# Designing a minibinder against a HoxA-like transcriptional regulator

A methionine sits on a loop of this target, between a lysine and an aspartate, offering a hydrophobic side chain flanked by opposite charges. The target is a HoxA-like transcriptional regulator from Gammaproteobacteria, possibly just one domain of it, and the binder is a helical miniprotein of 75 residues. All structures and effects here are computed predictions, with no binding measured.

Target sequence: MKILYVENHKAFISAVKREFLSDYDVEVAPDIKSAKAMFNDTYHLVLCDYDLDDGKGTEVVSYIREISATIPIIAASSHEKGNSLLVQAGANIICGKMDFRSLPNCIDRIINEI

Starting binder: NEEEIEKEFESFLKDFKRMMKQAKKRFKKNKKLLKKKLFQLFEFFLAIIAEHFTKKQLKRFKKAYKKLYKKLINN

Backbone model:
Amino acid sequence: MKILYVENHKAFISAVKREFLSDYDVEVAPDIKSAKAMFNDTYHLVLCDYDLDDGKGTEVVSYIREISATIPIIAASSHEKGNSLLVQAGANIICGKMDFRSLPNCIDRIINEI
Amino acid sequence: NEEEIEKEFESFLKDFKRMMKQAKKRFKKNKKLLKKKLFQLFEFFLAIIAEHFTKKQLKRFKKAYKKLYKKLINN
């Protein structure tokens, strides 16, 4: 399974990948520009933060929804309002950034429900 | 450069503090669970800070944690 993880804090992602996402093929986009350039139909799931260095993650979610109506997108922000805005833009569920230990469970749920 | 690293640290610390406050909202009626969650967040972020940032930034992180922890637990 190939995952696009859109998050500006590379050190955080590296630790989460190593500890909780080691069974997945995780590629990191640190900003909106990178996420748009990297996204394609080989990804099976997207994790998206709200606050990025070049804007808001809702722009990434909206972009992806123009291309794929069905790819699973998890809102993964430390912002409660940010997570709500990501869902409004087209994310399917919320697995907030403080719940990073639950990411495997959140991923299993969204994949099994689709 | 030092300026970029400091900006990254401050952004990282801001996210950490936001997560601590979210933990308080979720566990406000269960102090044991709140303390457990705050320590889990601290331990995970401490390892990251120690690996990727300076010793001065590590000290600032620990100080910020202690200050916010006391505030959240005592309220």

The binder meets the target with its first two helices. Each candidate mutates the binder and is compared with the parent sequence, the best design up to that point.

## p.Gln22Glu/p.Gln40Glu

Binder Gln22, in helix 1, hydrogen-bonds to the target's Ser78 backbone and rests on its Met98, while Gln40, in helix 2, grazes target Arg101. What if both become acidic?

The modelled interface improves, and this becomes the parent sequence. Glu22 lies against target Glu80 and Met98, and Glu40 forms a salt bridge with Arg101. That new charge pair is a plausible cause, though neither mutation is tested alone.

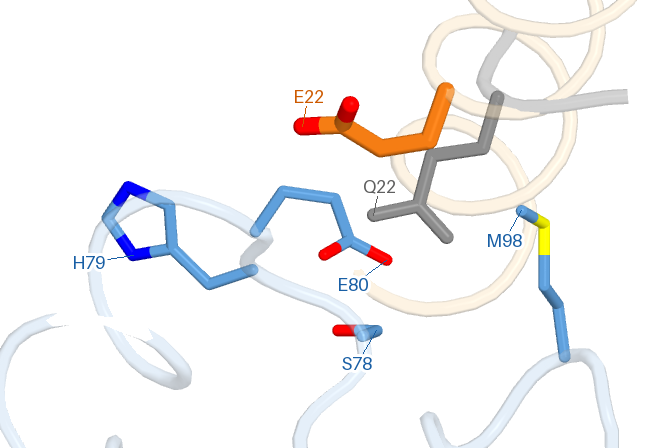
The site of p.Gln22Glu near target Ser78, Glu80 and Met98, with the old side chain gray, the new one orange and target residues blue. Throughout, dashed lines are the polar contacts of just the one model drawn; the text counts only contacts that most of the models share.

## p.Phe45His/p.Ala47Met

In helix 2, binder Phe45 contacts target Phe12, and Ala47 has no steady partner. How do histidine and methionine fare?

The pair is predicted to stabilize the complex and is kept. His45 only brushes target Phe12, while Met47 just reaches target Ala15, Arg18 and Glu19. The longer side chain may extend the interface, but such light contacts explain little.

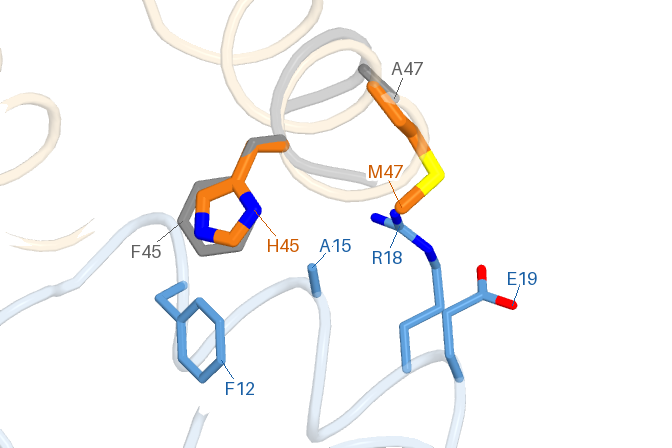
p.Phe45His/p.Ala47Met beside target Phe12, Ala15, Arg18 and Glu19.

## p.Glu8Asp/p.Ile48Val

Binder Glu8 skims target Lys10 and Ala11, and Ile48 covers target Ala11, Phe12 and Ala15. What does shortening both do?

The predicted effect is negative. Asp8 hydrogen-bonds to the target backbone, but Val48 reaches only Ala11, probably leaving this hydrophobic patch underfilled.

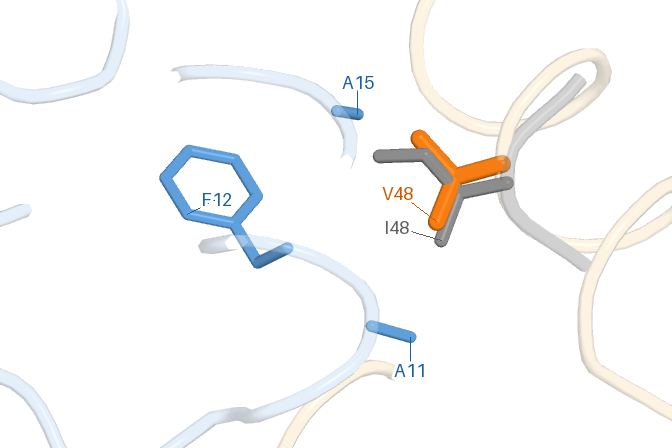
p.Ile48Val with target Ala11, Phe12 and Ala15.

## p.Glu2Ala/p.Arg18Val/p.Ala50Lys

Binder Arg18 pairs with target Asp51, hydrogen-bonds to Ser78 and lies along Ser78 and His79. Binder Glu2 and Ala50 lack steady contacts. What follows from replacing all three?

This candidate is expected to enhance affinity and becomes the parent sequence. Val18 still fits against target Ser78 and His79, and the other two remain off the interface. Compact packing appears sufficient here without the salt bridge.

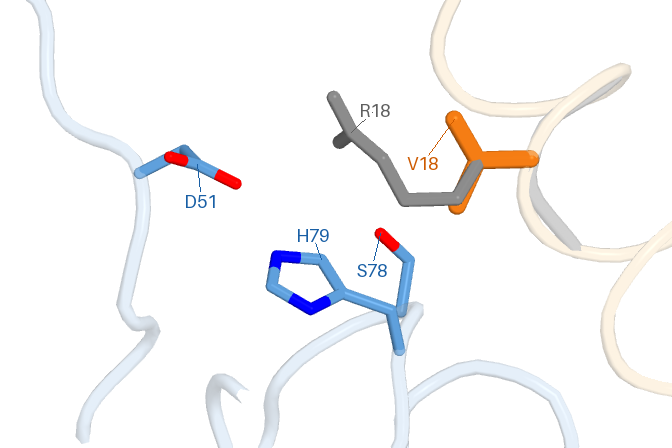
p.Arg18Val with target Asp51, Ser78 and His79.

## p.Glu8Phe/p.Met47Lys

Binder Glu8 lightly touches target Lys10 and Ala11, and Met47 now rests on target Glu19. How do a ring and a positive charge compare?

The modelled interface deteriorates. Lys47 forms a salt bridge with Glu19, but Phe8 finds no partner, and the binder's Phe12 and Phe53 lose target contacts. The bridge may not repay the lost packing.

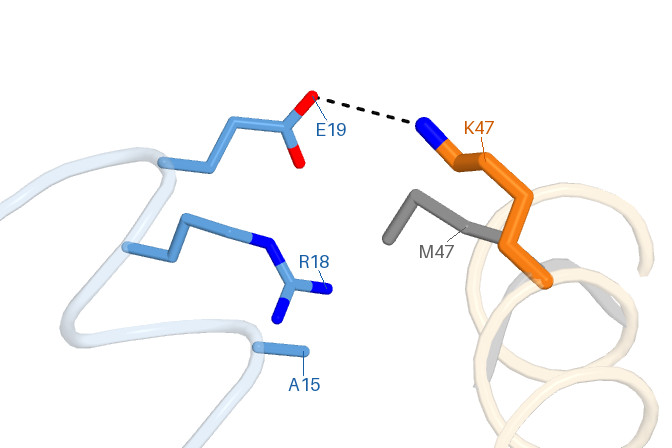
p.Met47Lys with target Ala15, Arg18 and Glu19.

## p.Ser11Thr/p.Lys37Arg/p.Leu41Ile/p.Ile48Lys

Binder Ser11 hydrogen-bonds to target His9, Lys37 grips target Met98 and Asp99, Leu41 touches Met98, and Ile48 covers the patch around target Phe12. What happens when all four change?

The predicted effect is strongly negative, and the binder cannot be placed reliably. Putting lysine on a hydrophobic patch is the likeliest problem, though any of the four could contribute.

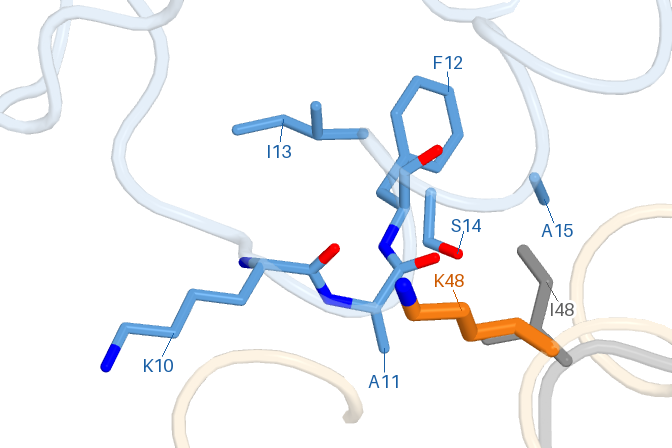
p.Ile48Lys, laid onto the parent sequence's pose, near target Ala11, Phe12 and Ala15.

## p.Asp15Asn/p.Arg26Phe

Binder Asp15 contacts target His9 and Ser78 and pairs with Lys97. Binder Arg26 lies on target Met98 and pairs with Asp99. What if both become neutral?

Affinity is expected to fall sharply. Asn15 and Phe26 keep the other contacts, but both salt bridges vanish, suggesting that charge pairing around this loop matters.

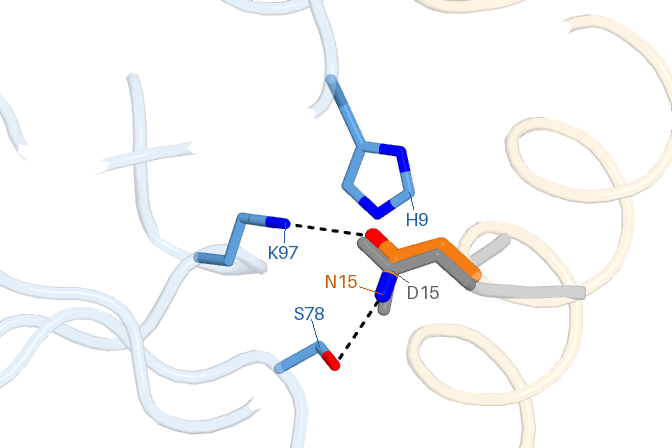
p.Asp15Asn with target His9, Ser78 and Lys97.

## p.Phe12Leu/p.Glu22Lys

Binder Phe12 meets the target's own Phe12. Binder Glu22 touches target His79 and Met98 and hydrogen-bonds to the backbone of Glu80, despite their like charges. What do leucine and a charge reversal bring?

They are predicted to destabilize the complex greatly. Leu12 keeps its contact, but Lys22 retains only Met98. The lost backbone bond and His79 packing may outweigh any relief from repulsion.

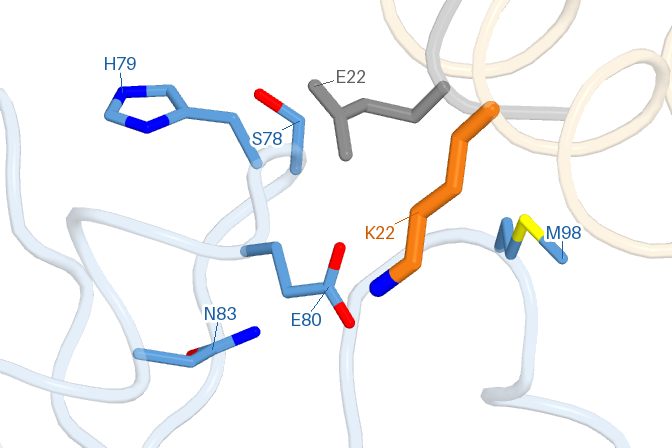
p.Glu22Lys with target His79, Glu80 and Met98.

## p.Glu40Tyr/p.Phe44Leu

Binder Glu40 pairs with target Arg101, and Phe44 nestles among target Phe12, Ala15 and Phe20. How do tyrosine and leucine perform?

The modelled interface deteriorates. Tyr40 leans on Arg101 without a salt bridge, and Leu44 scarcely reaches Phe12, so lost charge and lost bulk may both count.

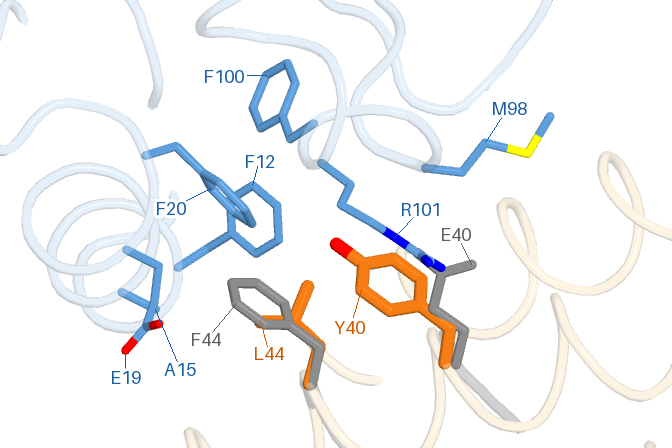
p.Glu40Tyr/p.Phe44Leu with target Phe12, Ala15, Phe20 and Arg101.

## p.His45Leu/p.Glu51Met

Binder His45 grazes target Phe12, and Glu51 forms a salt bridge with target Arg18. What if both turn hydrophobic?

A large drop in affinity is expected. Leu45 sits against Phe12 and Met51 against Arg18, but this packing apparently cannot replace the charge pair.

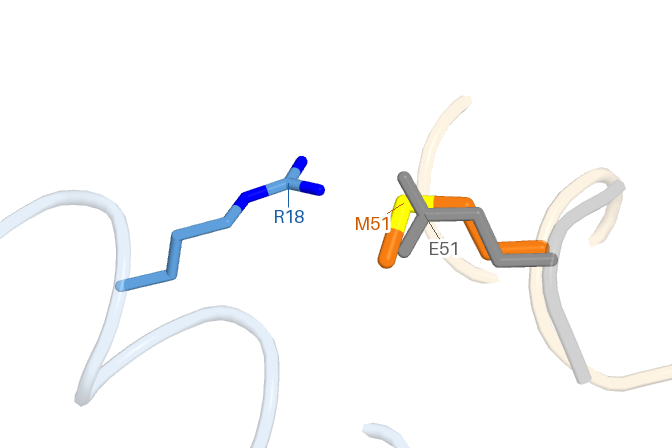
p.Glu51Met beside target Arg18.

## p.Lys36Ala/p.His52Asn

Binder Lys36 has no steady partner, and His52 touches target Ala11. Does their size matter?

The predicted effect is neutral, and the parent sequence stays. Ala36 remains off the interface and Asn52 still touches Ala11, so the ring seems dispensable.

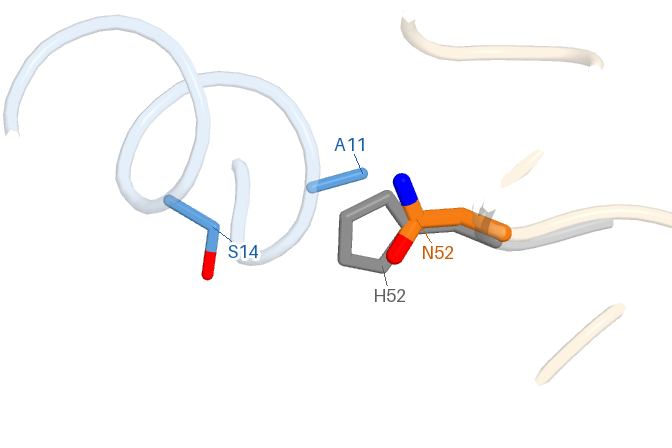
p.His52Asn near target Ala11 and Ser14.

## p.Ser11Gln/p.Lys37Met

Binder Ser11 hydrogen-bonds to target His9. Binder Lys37 lies on target Met98, bonds to its backbone and pairs with Asp99. How do glutamine and methionine compare?

They are predicted to destabilize the complex. Both make only glancing contacts, and binder Glu40 loses target Arg101. Methionine has lysine's reach but no amine, which probably loosens the hold on this loop.

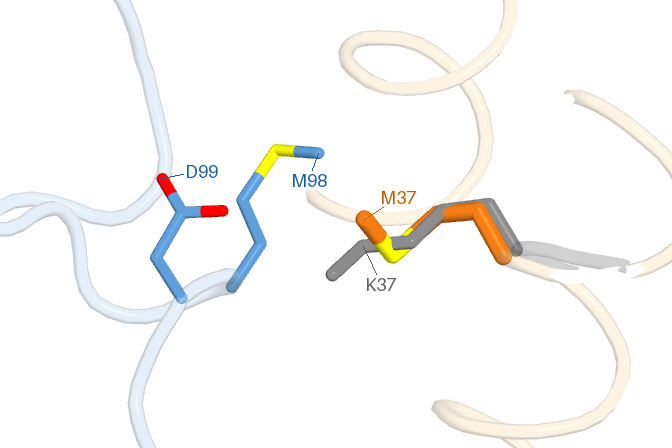
p.Lys37Met with target Met98 and Asp99.

## p.His52Asn/p.Lys62Ile

Binder His52 touches target Ala11, while Lys62, in helix 3, has no steady contact. What does this pairing do?

The modelled interface is essentially unchanged, and neither mutation is kept. Asn52 again meets Ala11 and Ile62 finds no partner, consistent with two tolerant positions.

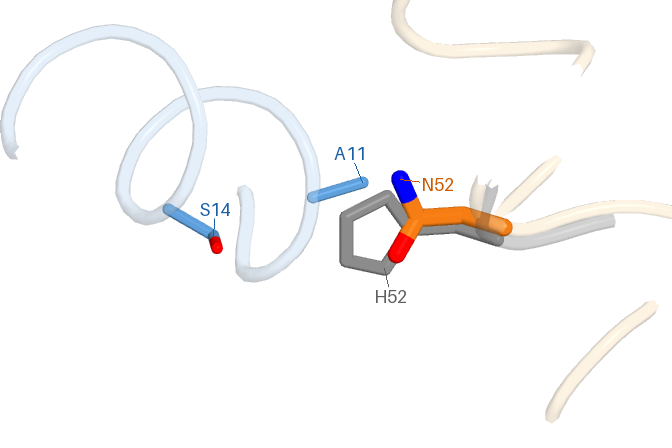
p.His52Asn with target Ala11 and Ser14.

## p.Glu8Asp/p.Met19Ile

Binder Glu8 brushes target Lys10 and Ala11, and Met19 sits among target Ser78, Lys97 and Met98. What comes of a shorter acid and a branched side chain?

The predicted effect is strongly negative. Asp8 bonds to the Lys10 backbone and Ile19 keeps the same neighbours, so the contacts offer no explanation. Branching may fit poorly, but Asp8, present in an earlier setback, could also be responsible.

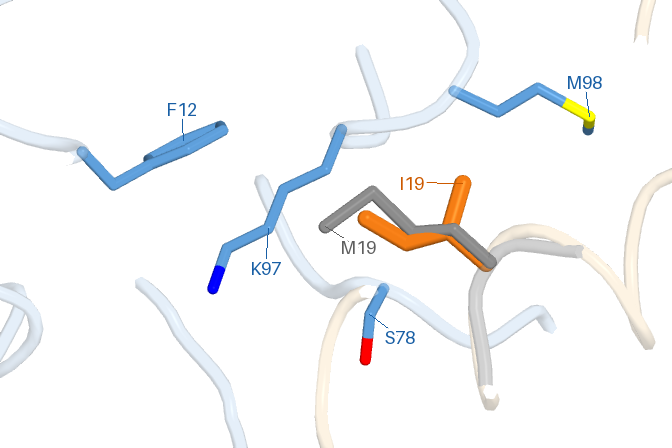
p.Met19Ile with target Ser78, Lys97 and Met98.

## p.Phe12Val/p.Met47Glu

Binder Phe12 contacts target Phe12, and Met47 contacts target Glu19. What happens with valine and glutamate?

Affinity is expected to stay about level, so the parent sequence stands. Val12 touches target His9, Glu47 has no steady partner, and binder His45 settles onto target Phe12, perhaps compensating.

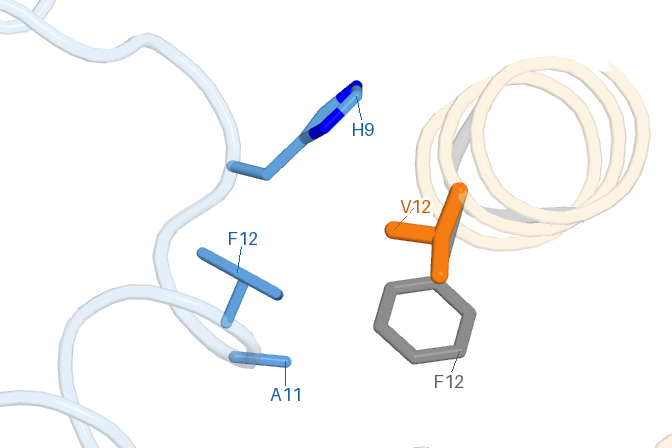
p.Phe12Val with target His9, Ala11 and Phe12.

## p.Leu41His/p.Glu51Asp

Binder Leu41 rests on target Met98, and Glu51 pairs with target Arg18. How do a polar ring and a shorter acid fare?

The modelled interface deteriorates severely. His41 and Asp51 keep those partners, but binder Met19 and Glu22 lose Met98. Histidine may disturb the packing there, or the shorter acid may shift the helix.

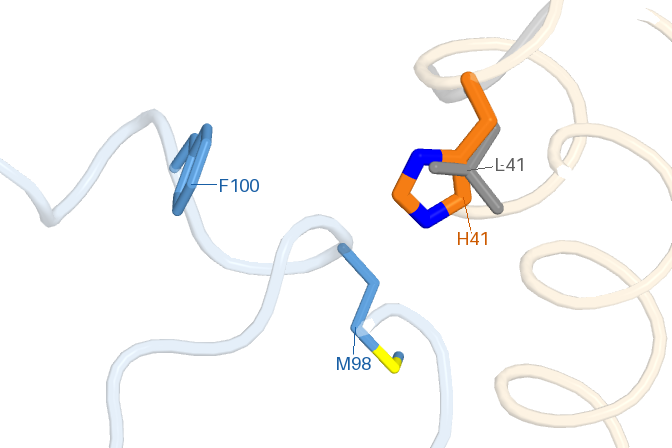
p.Leu41His with target Met98 and Phe100.

## p.Met19Leu/p.Glu22Leu/p.His45Met/p.Met47Arg

Binder Met19 and Glu22 contact the target loops bearing Ser78 and Met98, His45 grazes target Phe12, and Met47 touches target Glu19. What does replacing all four do?

It is predicted to destabilize the complex greatly. Leu19 and Met45 keep similar contacts, and Arg47 pairs with Glu19. However, Leu22 cannot hydrogen-bond to the Glu80 backbone, binder Asp15 loses its bond to Ser78, and binder Lys37 loses Asp99. These polar losses may dominate.

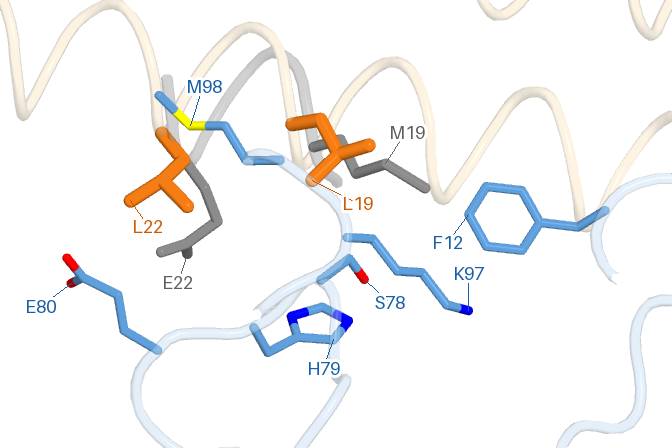
p.Met19Leu/p.Glu22Leu with target Ser78, Glu80, Lys97 and Met98.

## p.Asp15Ser/p.Glu40Gln/p.Glu51Ala

These binder acids pair with target Lys97, Arg101 and Arg18, respectively. What if all are neutralized?

The candidate is expected to reduce affinity substantially. Ser15 and Gln40 make only faint contact and Ala51 makes none that lasts, supporting a collective role for the salt bridges.

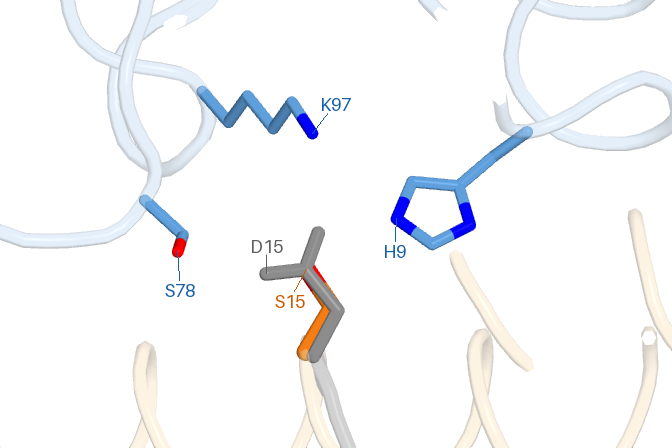
p.Asp15Ser with target His9, Ser78 and Lys97.

## p.Glu10Lys/p.Lys21Arg/p.Leu33Lys/p.Ile49Val

None of these binder residues, spread over helices 1 and 2, touches the target steadily. Does changing them matter?

The predicted effect is positive, and the mutations are kept. The new residues also stay off the interface, so contacts do not explain the gain. Effects on the binder's fold or overall charge are possible.

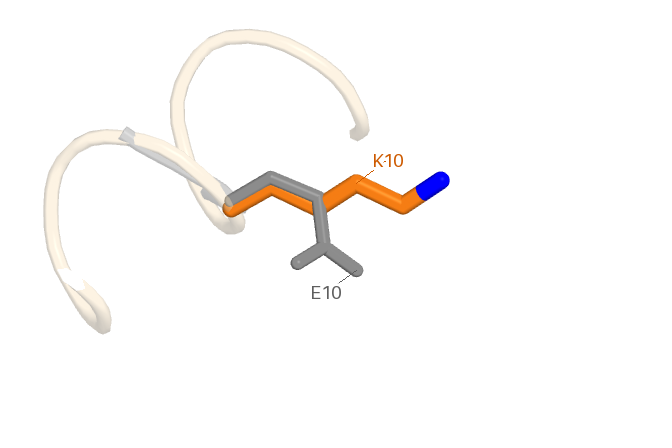
p.Glu10Lys, with no target residue close enough to be drawn.

## The resulting design and what the target favors

That last candidate is the best overall. Its predicted interface is confident and far better than the starting one.

Final binder: NAEEIEKEFKSFLKDFKVMMREAKKRFKKNKKKLKKKLFELFEFHLMIVKEHFTKKQLKRFKKAYKKLYKKLINN

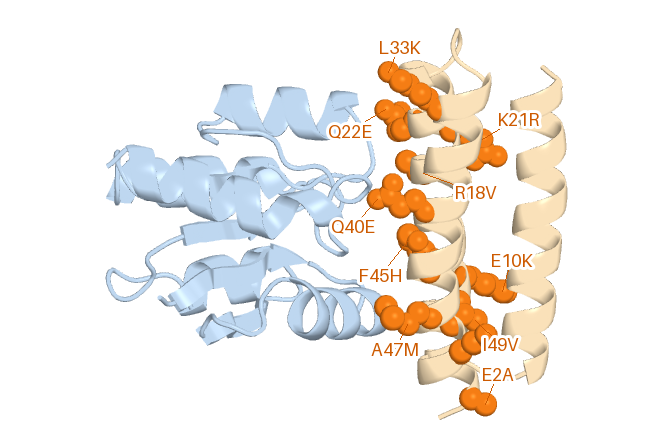
The whole final complex, with the target pale blue, the binder pale orange and side chains that differ from the start as orange spheres.

Because mutations came in groups, preferences at single positions are inferences. The predictions favor a hydrophobic centre, with binder Phe44 and Ile48 covering the target surface around Phe12 and Ala15, and binder Met19 and Leu41 against target Met98. A compact valine suffices at binder position 18, and positions 12 and 52 show some tolerance.

Around that centre, they favor matched charges: binder Asp15, Glu40 and Glu51 facing target Lys97, Arg101 and Arg18, and binder Arg26 and Lys37 facing target Asp99. They also favor hydrogen bonds from binder Ser11 to target His9 and from binder Glu22 to the target's Glu80 backbone.

The predictions argue against shrinking the central side chains, making them polar or charged, or neutralizing those charge pairs. A new salt bridge to target Glu19, or a new hydrogen bond from binder position 8, is not enough to offset losses elsewhere.